# Nanobody variants against a DUF1508 domain-containing protein

The target is a DUF1508 domain-containing protein from Burkholderiaceae.

Target sequence: MPNREYIRNGHLIHIDVDLDAQRRWRWSYTIDGGGYTELLERGLIGENAAMMEAENDANFKVDRMPAGDAVE

Starting nanobody: QVQLQESGGGLVQPGSSLRLSCAASGFTFSDYHMHWVRQAPGKGPEWVSIIAGKLPWRNYATSVKGRFSISRDNPSKTLYLQMNSLRPEDSAVYYCARVDSGSRRRGILGFSLYRGQGTQVTVSS

The two are predicted to dock like this:
Amino acid sequence: MPNREYIRNGHLIHIDVDLDAQRRWRWSYTIDGGGYTELLERGLIGENAAMMEAENDANFKVDRMPAGDAVE
Amino acid sequence: QVQLQESGGGLVQPGSSLRLSCAASGFTFSDYHMHWVRQAPGKGPEWVSIIAGKLPWRNYATSVKGRFSISRDNPSKTLYLQMNSLRPEDSAVYYCARVDSGSRRRGILGFSLYRGQGTQVTVSS
Repeated sequence: MPNREYIRNGHLIHIDVDLDAQRRWRWSYTIDGGGYTELLERGLIGENAAMMEAENDANFKVDRMPAGDAVE
Repeated sequence: QVQLQESGGGLVQPGSSLRLSCAASGFTFSDYHMHWVRQAPGKGPEWVSIIAGKLPWRNYATSVKGRFSISRDNPSKTLYLQMNSLRPEDSAVYYCARVDSGSRRRGILGFSLYRGQGTQVTVSS
């Protein structure tokens, strides 16, 4: 299952993309290990498109949050 | 099959330190975030800490921040929790947990899909 994981604005973002029963790509992500979000509508044709949409959605959300204070 | 085994608990005095370990097997350890969760008698589970699989990222519950430190050693598939300045309210069974990402987890409450038997920590006042 394709995934991406990165840090933005101090928050940990983990994205998964998965092929559904209609052979369309759906996405989901977590922020800081929680806050589960998923595409609720029809899946996308391409894997990369689903990944990009998920990244855009997650990035927009974390950019509106207070900066994370995670300790390295 | 996923297996997690906690160890390192004990009976200590307030202000003491303990280091918990969690041995993981049956999965690619470095691919997963790992958590510590604790449960005191008569209470629901309380999230303690999270560490990312590969990225240098970790976080803590406010009640333990500054006193506890989570770490992992991916080659040895081991998760750790260093607990300093222990208080009576830290007394609990401590569990390590793996939380799966993706839609099949159905928005796991952030705590446990897989966990071990736990290790008891008792801090006597």

All structures and binding outcomes here are computed predictions, not experimental measurements.

## W57Y+N59Y

With W57Y+N59Y in CDR2, the nanobody is less likely to bind than the starting design, by the model. Binder W57 lies against target I7, L12 and D32 and hydrogen-bonds to the backbone of target G10, while binder N59 only grazes target D69. Tyrosine may cover the tryptophan's patch less well, but the variant cannot be placed reliably, and either change could be responsible.

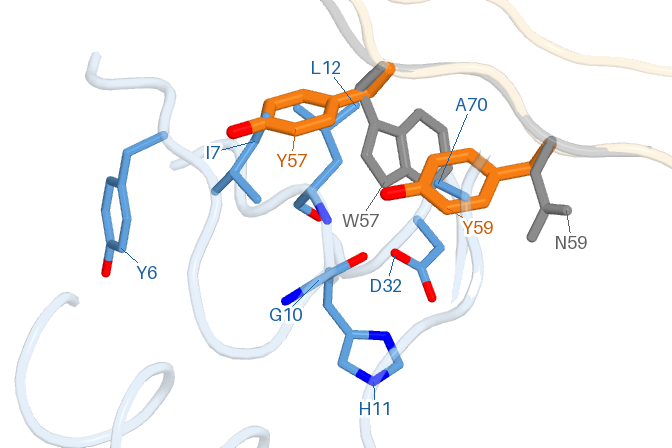
W57Y+N59Y overlaid on the earlier pose, with old side chains gray, new ones orange and target residues, including I7, L12 and D32, blue. Dashes in these pictures mark polar contacts in a single prediction; the text goes by what most predictions agree on, which may be fewer bonds.

## R58K+G102D

The model also finds R58K+G102D less likely to bind. In the starting design, CDR2 residue R58 rests on target V71, and CDR3 residue G102 brushes target S28 and Y36. The new contacts are uncertain. Lysine keeps the charge but lacks arginine's flat end group, while aspartate adds charge and restricts a flexible backbone.

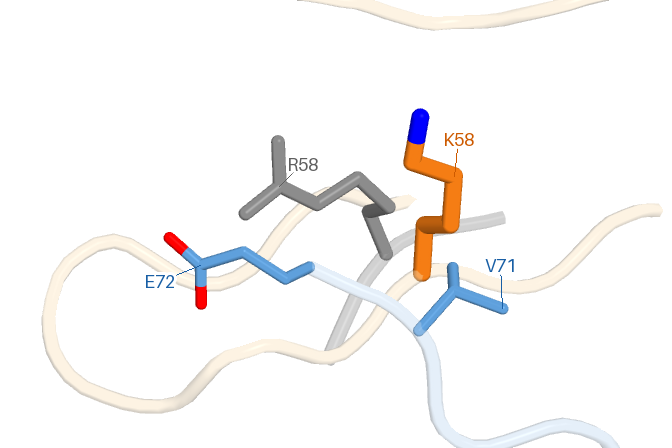
R58K beside target V71 and E72.

## W57S+S103F

W57S+S103F lowers the predicted likelihood of binding and yields no dependable pose. Serine probably cannot replace the tryptophan ring against the hydrophobic target residues I7 and L12. Phenylalanine meanwhile adds bulk in CDR3, where binder S103 had only faint contact with target D18 and S28.

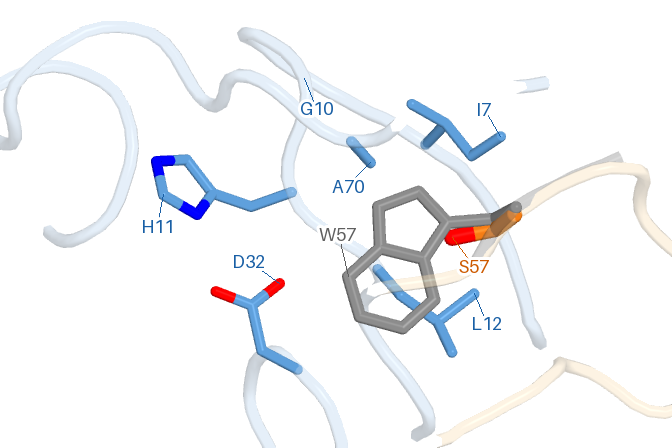
W57S superimposed on the earlier pose, near target I7, G10 and L12.

## W57S+G102V

The W57S+G102V variant is likewise less likely to bind, by the model. It removes the same ring and puts a branched side chain near target S28 and Y36. Its placement is unresolved, so the shared loss of binder W57 is a plausible cause but an unproven one.

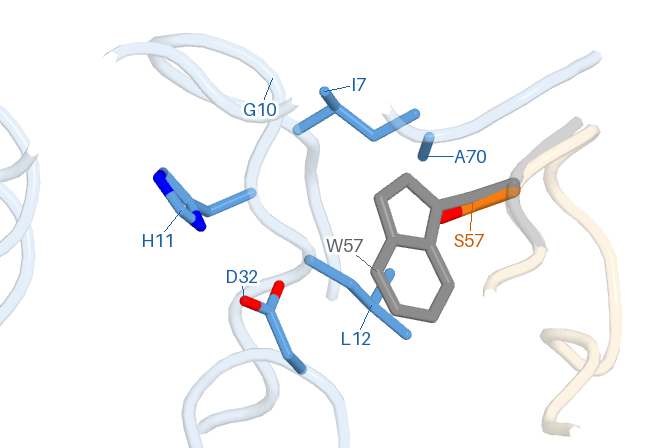
W57S laid over the earlier pose, with target I7, L12 and D32.

## L55H+S101K

Binding is predicted to be less likely with L55H+S101K. Binder L55 in CDR2 sits along target strand residues E5, Y6 and I7, and binder S101 in CDR3 hydrogen-bonds to target D16. Histidine is more polar than leucine, and lysine may be too long to exploit the nearby aspartate, though there is no trustworthy pose to check either idea.

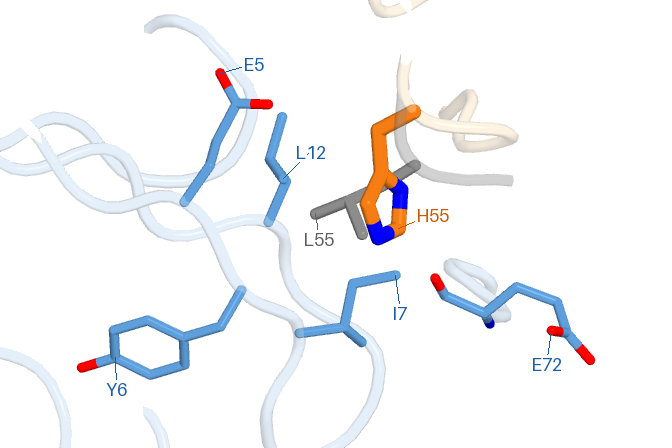
L55H next to target E5, Y6 and I7.

## S103E+R105G

The CDR3 pair S103E+R105G is less likely to bind in the model. Binder R105 had no persistent target partner, and the variant's contacts are unclear. Glutamate at 103 might be repelled by target D18, but its effect cannot be separated from the glycine's.

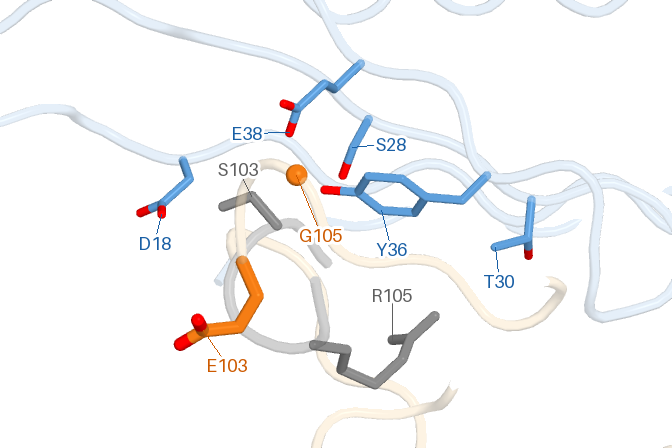
S103E+R105G with target D18, S28, Y36 and E38.

## L55R+G102W

L55R+G102W is also modelled as less likely to bind, so the starting design remains the current lead. Arginine puts a charge where leucine met target E5, Y6 and I7, and tryptophan replaces the smallest residue with the largest. Either could disturb the fit, but the model settles on no clear arrangement.

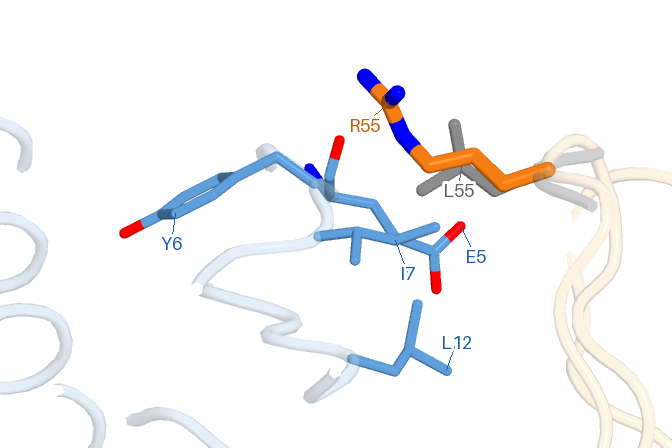
L55R overlaid on the earlier pose beside target E5, Y6, I7 and L12.

## S103P

S103P makes the nanobody more likely to bind, by the model, and becomes the current lead. Where serine skimmed target D18 and S28, proline nestles against two target strands, at D16, V17 and D18 and at R26, W27 and S28. Its rigid, nonpolar ring probably both shapes CDR3 and supplies a packing surface.

Nearby, binder S101 trades its hydrogen bond to target D16 for contact with target Y36, and the backbone of binder G102 gains a hydrogen bond to that tyrosine.

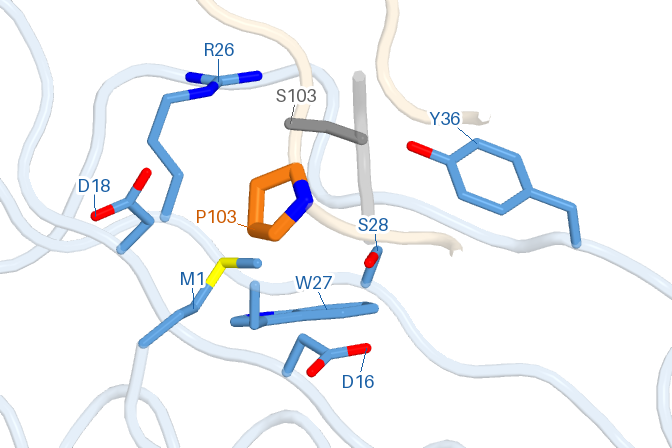
S103P among target D16, D18, R26, W27 and S28.

## H33N+G102S

Adding H33N+G102S raises the predicted likelihood of binding, and both changes carry forward. In CDR1, H33 lay against target L12 and H14, whereas the smaller N33 hydrogen-bonds to target E5. Binder S102 touches target M1 in place of glycine's backbone bond to target Y36.

Farther away, binder R58 gains a backbone-to-backbone hydrogen bond with target V71, binder Y60 meets the same valine, and binder N59 hydrogen-bonds to target D69. The benefit may come from this broader seating, and neither change can be credited alone.

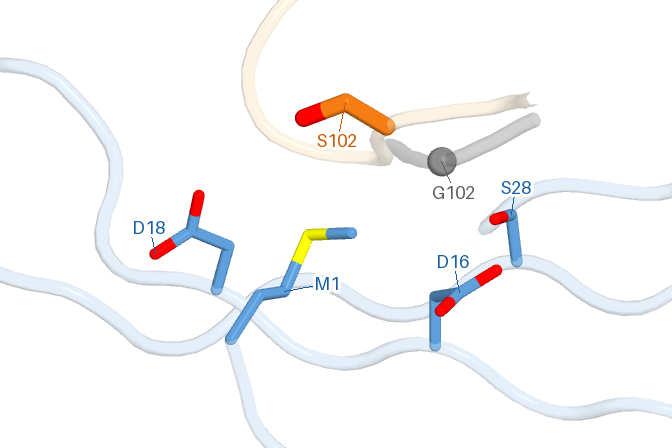
G102S near target M1, D16, D18 and S28.

## R58E

By the model, R58E is far less likely to bind than the current lead. Binder R58 held target V71 through its backbone, which glutamate could in principle also do, yet no reliable pose emerges. The reversed charge may be unwelcome near the acidic target residues D69 and E72.

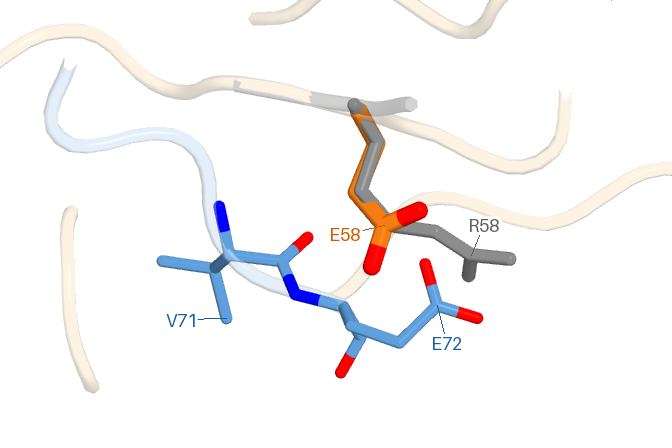
R58E superimposed on the earlier pose, beside target V71 and E72.

## H35M+W57Y

H35M+W57Y sharply reduces the modelled likelihood of binding. Methionine in CDR1 keeps histidine's contact with target G33. Binder Y57 still reaches target I7, L12 and A70 and adds target H11, but it hydrogen-bonds to target D32 instead of the G10 backbone. Binder K65 loses its bond to the target D69 backbone, while binder S101 gains a backbone hydrogen bond to target S28. The new bonds apparently do not make up for the old.

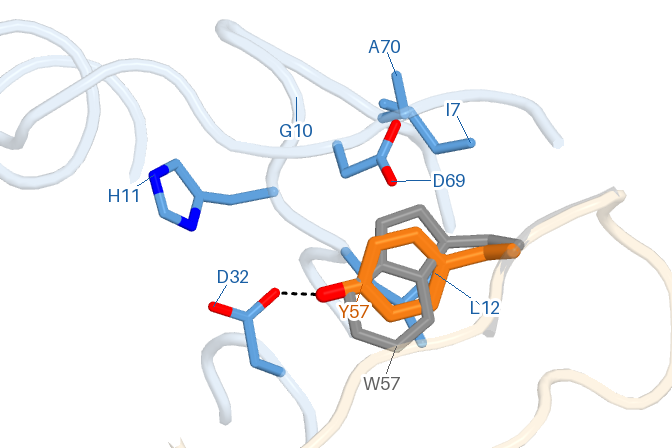
W57Y with target I7, G10, H11, L12 and D32.

## W57H

On its own, W57H leaves the nanobody much less likely to bind, according to the model. Histidine retains a ring NH but is smaller and more polar. Its contacts cannot be assigned, but the result suggests that the full indole is needed to span target I7, L12, D32 and A70 while bonding to target G10.

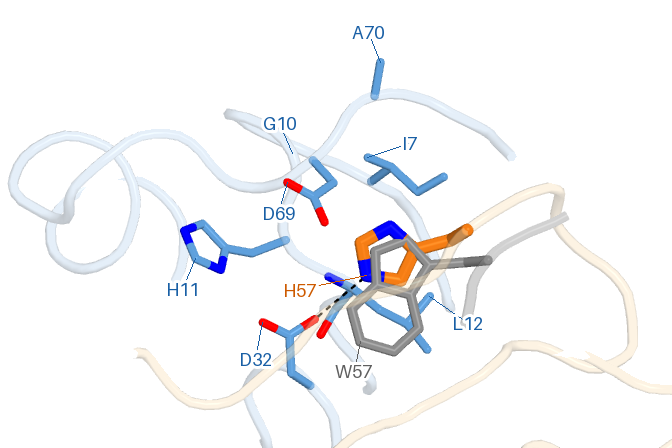
W57H amid target I7, G10, L12, D32 and A70.

## I50L+P103N

The model rates I50L+P103N far less likely to bind. At CDR2 position 50, either side chain only skims target L12, D32 and G33. Asparagine at 103 makes no lasting contact, giving up proline's strand packing and backbone hydrogen bond to target R26. The pose shifts, and binder R58 and N59 lose their bonds to target V71 and D69. Losing proline seems the likelier cause.

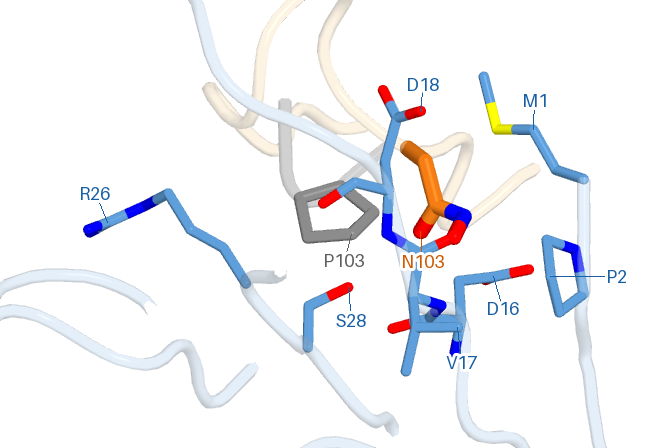
P103N near target D16, V17, D18, R26 and S28.

## H35Y+N59Y

With H35Y+N59Y, binding becomes much less likely in the prediction. Binder H35 touched target G33, and binder N59 hydrogen-bonded to target D69 while resting on target A70. The larger tyrosines may crowd these sites, although their placement is uncertain.

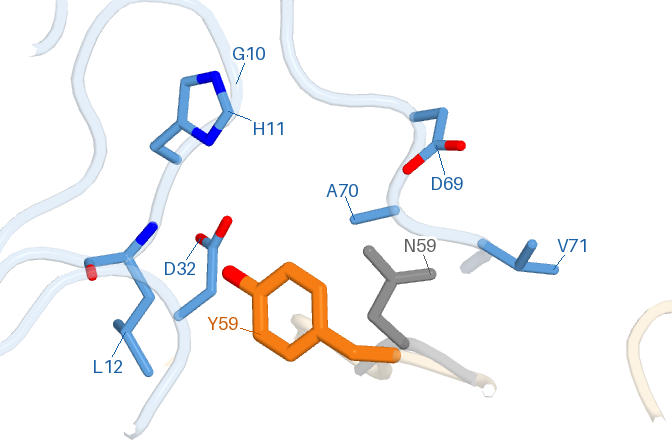
N59Y laid over the earlier pose, near target D69, A70 and V71.

## P103S

The reversion P103S is less likely to bind than the current lead, by the model. Serine merely brushes target S28, Y36 and E38, and binder K65 loses its bond to the target D69 backbone. This single change supports the inference that proline's fit against the two strands matters.

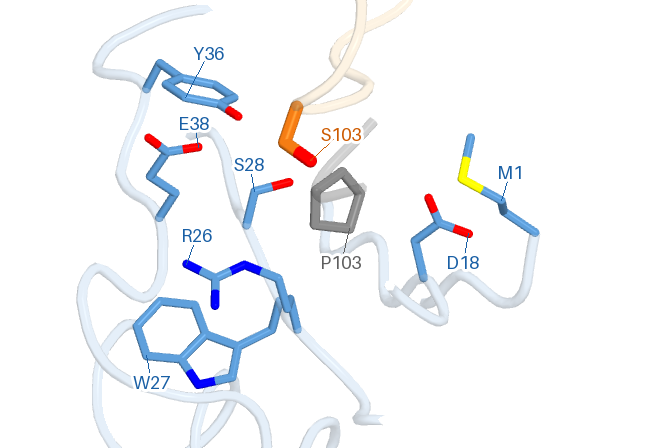
P103S with target R26, W27, S28, Y36 and E38.

## N33K+W57F

N33K+W57F comes out far less likely to bind in the model. Binder K33 turns the hydrogen bond with target E5 into a salt bridge, but binder F57 loses target I7 and has no side-chain donor for target G10. Binder P56 and R104 pick up target I7 and E38, respectively, while binder R58 and N59 lose their bonds to target V71 and D69. The losses in CDR2 probably outweigh the gains.

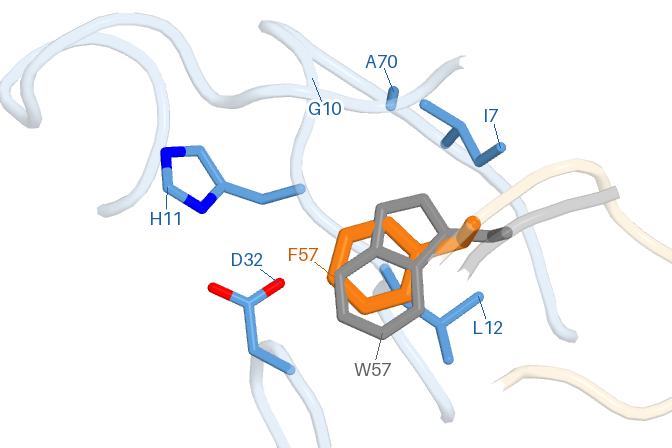
W57F beside target I7, G10, H11, L12 and A70.

## R105G+R106K

R105G+R106K is more likely to bind, by the model, and becomes the current lead. Binder R105 only grazed target Y36 and E38, and binder R106 sat close to the similarly charged target R26. Neither replacement makes a stable contact. Relief of repulsion or a freer CDR3 could explain the gain, but the two changes are not separated.

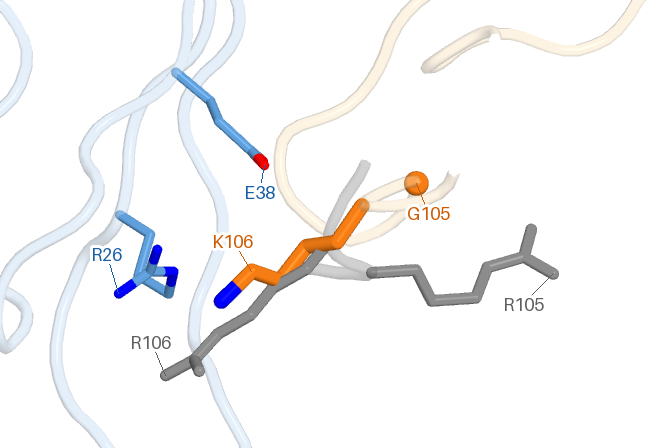
R105G+R106K with target R26 and E38.

## G105D+K106N

The predicted likelihood of binding falls steeply with G105D+K106N, so the current lead stays. Binder D105 touches target D20, binder N106 remains without a partner, and binder P103 loses target V17. Bringing two aspartates together while removing a positive charge may unsettle CDR3 on this acidic surface.

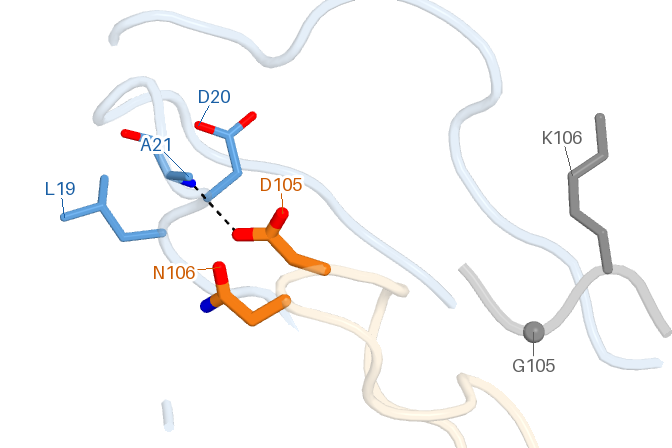
G105D+K106N near target L19, D20 and A21, with the old binder overlaid on the new pose.

## H33N+G102S+S103P+R105G+R106K

The best design overall carries these five changes and, by the model, is far more likely to bind than the start. Confidence in its predicted interface is moderate.

Final nanobody: QVQLQESGGGLVQPGSSLRLSCAASGFTFSDYNMHWVRQAPGKGPEWVSIIAGKLPWRNYATSVKGRFSISRDNPSKTLYLQMNSLRPEDSAVYYCARVDSSPRGKGILGFSLYRGQGTQVTVSS

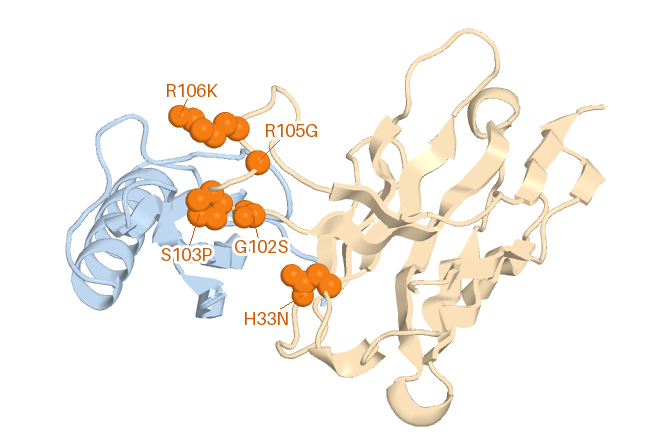
The final complex, with the target pale blue, the binder pale orange and side chains that differ from the start as orange spheres.

The predictions favor two binder anchors: tryptophan at 57, covering target I7 and L12 and bonding to the G10 backbone, and proline at 103, against the target strands D16–D18 and R26–S28. Nonpolar binder A52 and L55 add packing near the tryptophan. Binder R58, N59, Y60 and K65 hold the acidic target tail, D69–E72, through hydrogen bonds, packing and a salt bridge from K65.

Small polar residues suit binder positions 33, 101 and 102, which in the final model hydrogen-bond to target E5, D16 and Y36, the last through the binder backbone. Glycine and lysine at binder 105 and 106 are favored as a pair.

The predictions argue most directly against replacing binder W57 or P103, or making position 58 acidic. Polar replacements for binder L55, tyrosine at 59, bulk at 102 and aspartate at 105 also look unfavorable, though each appears only alongside another change.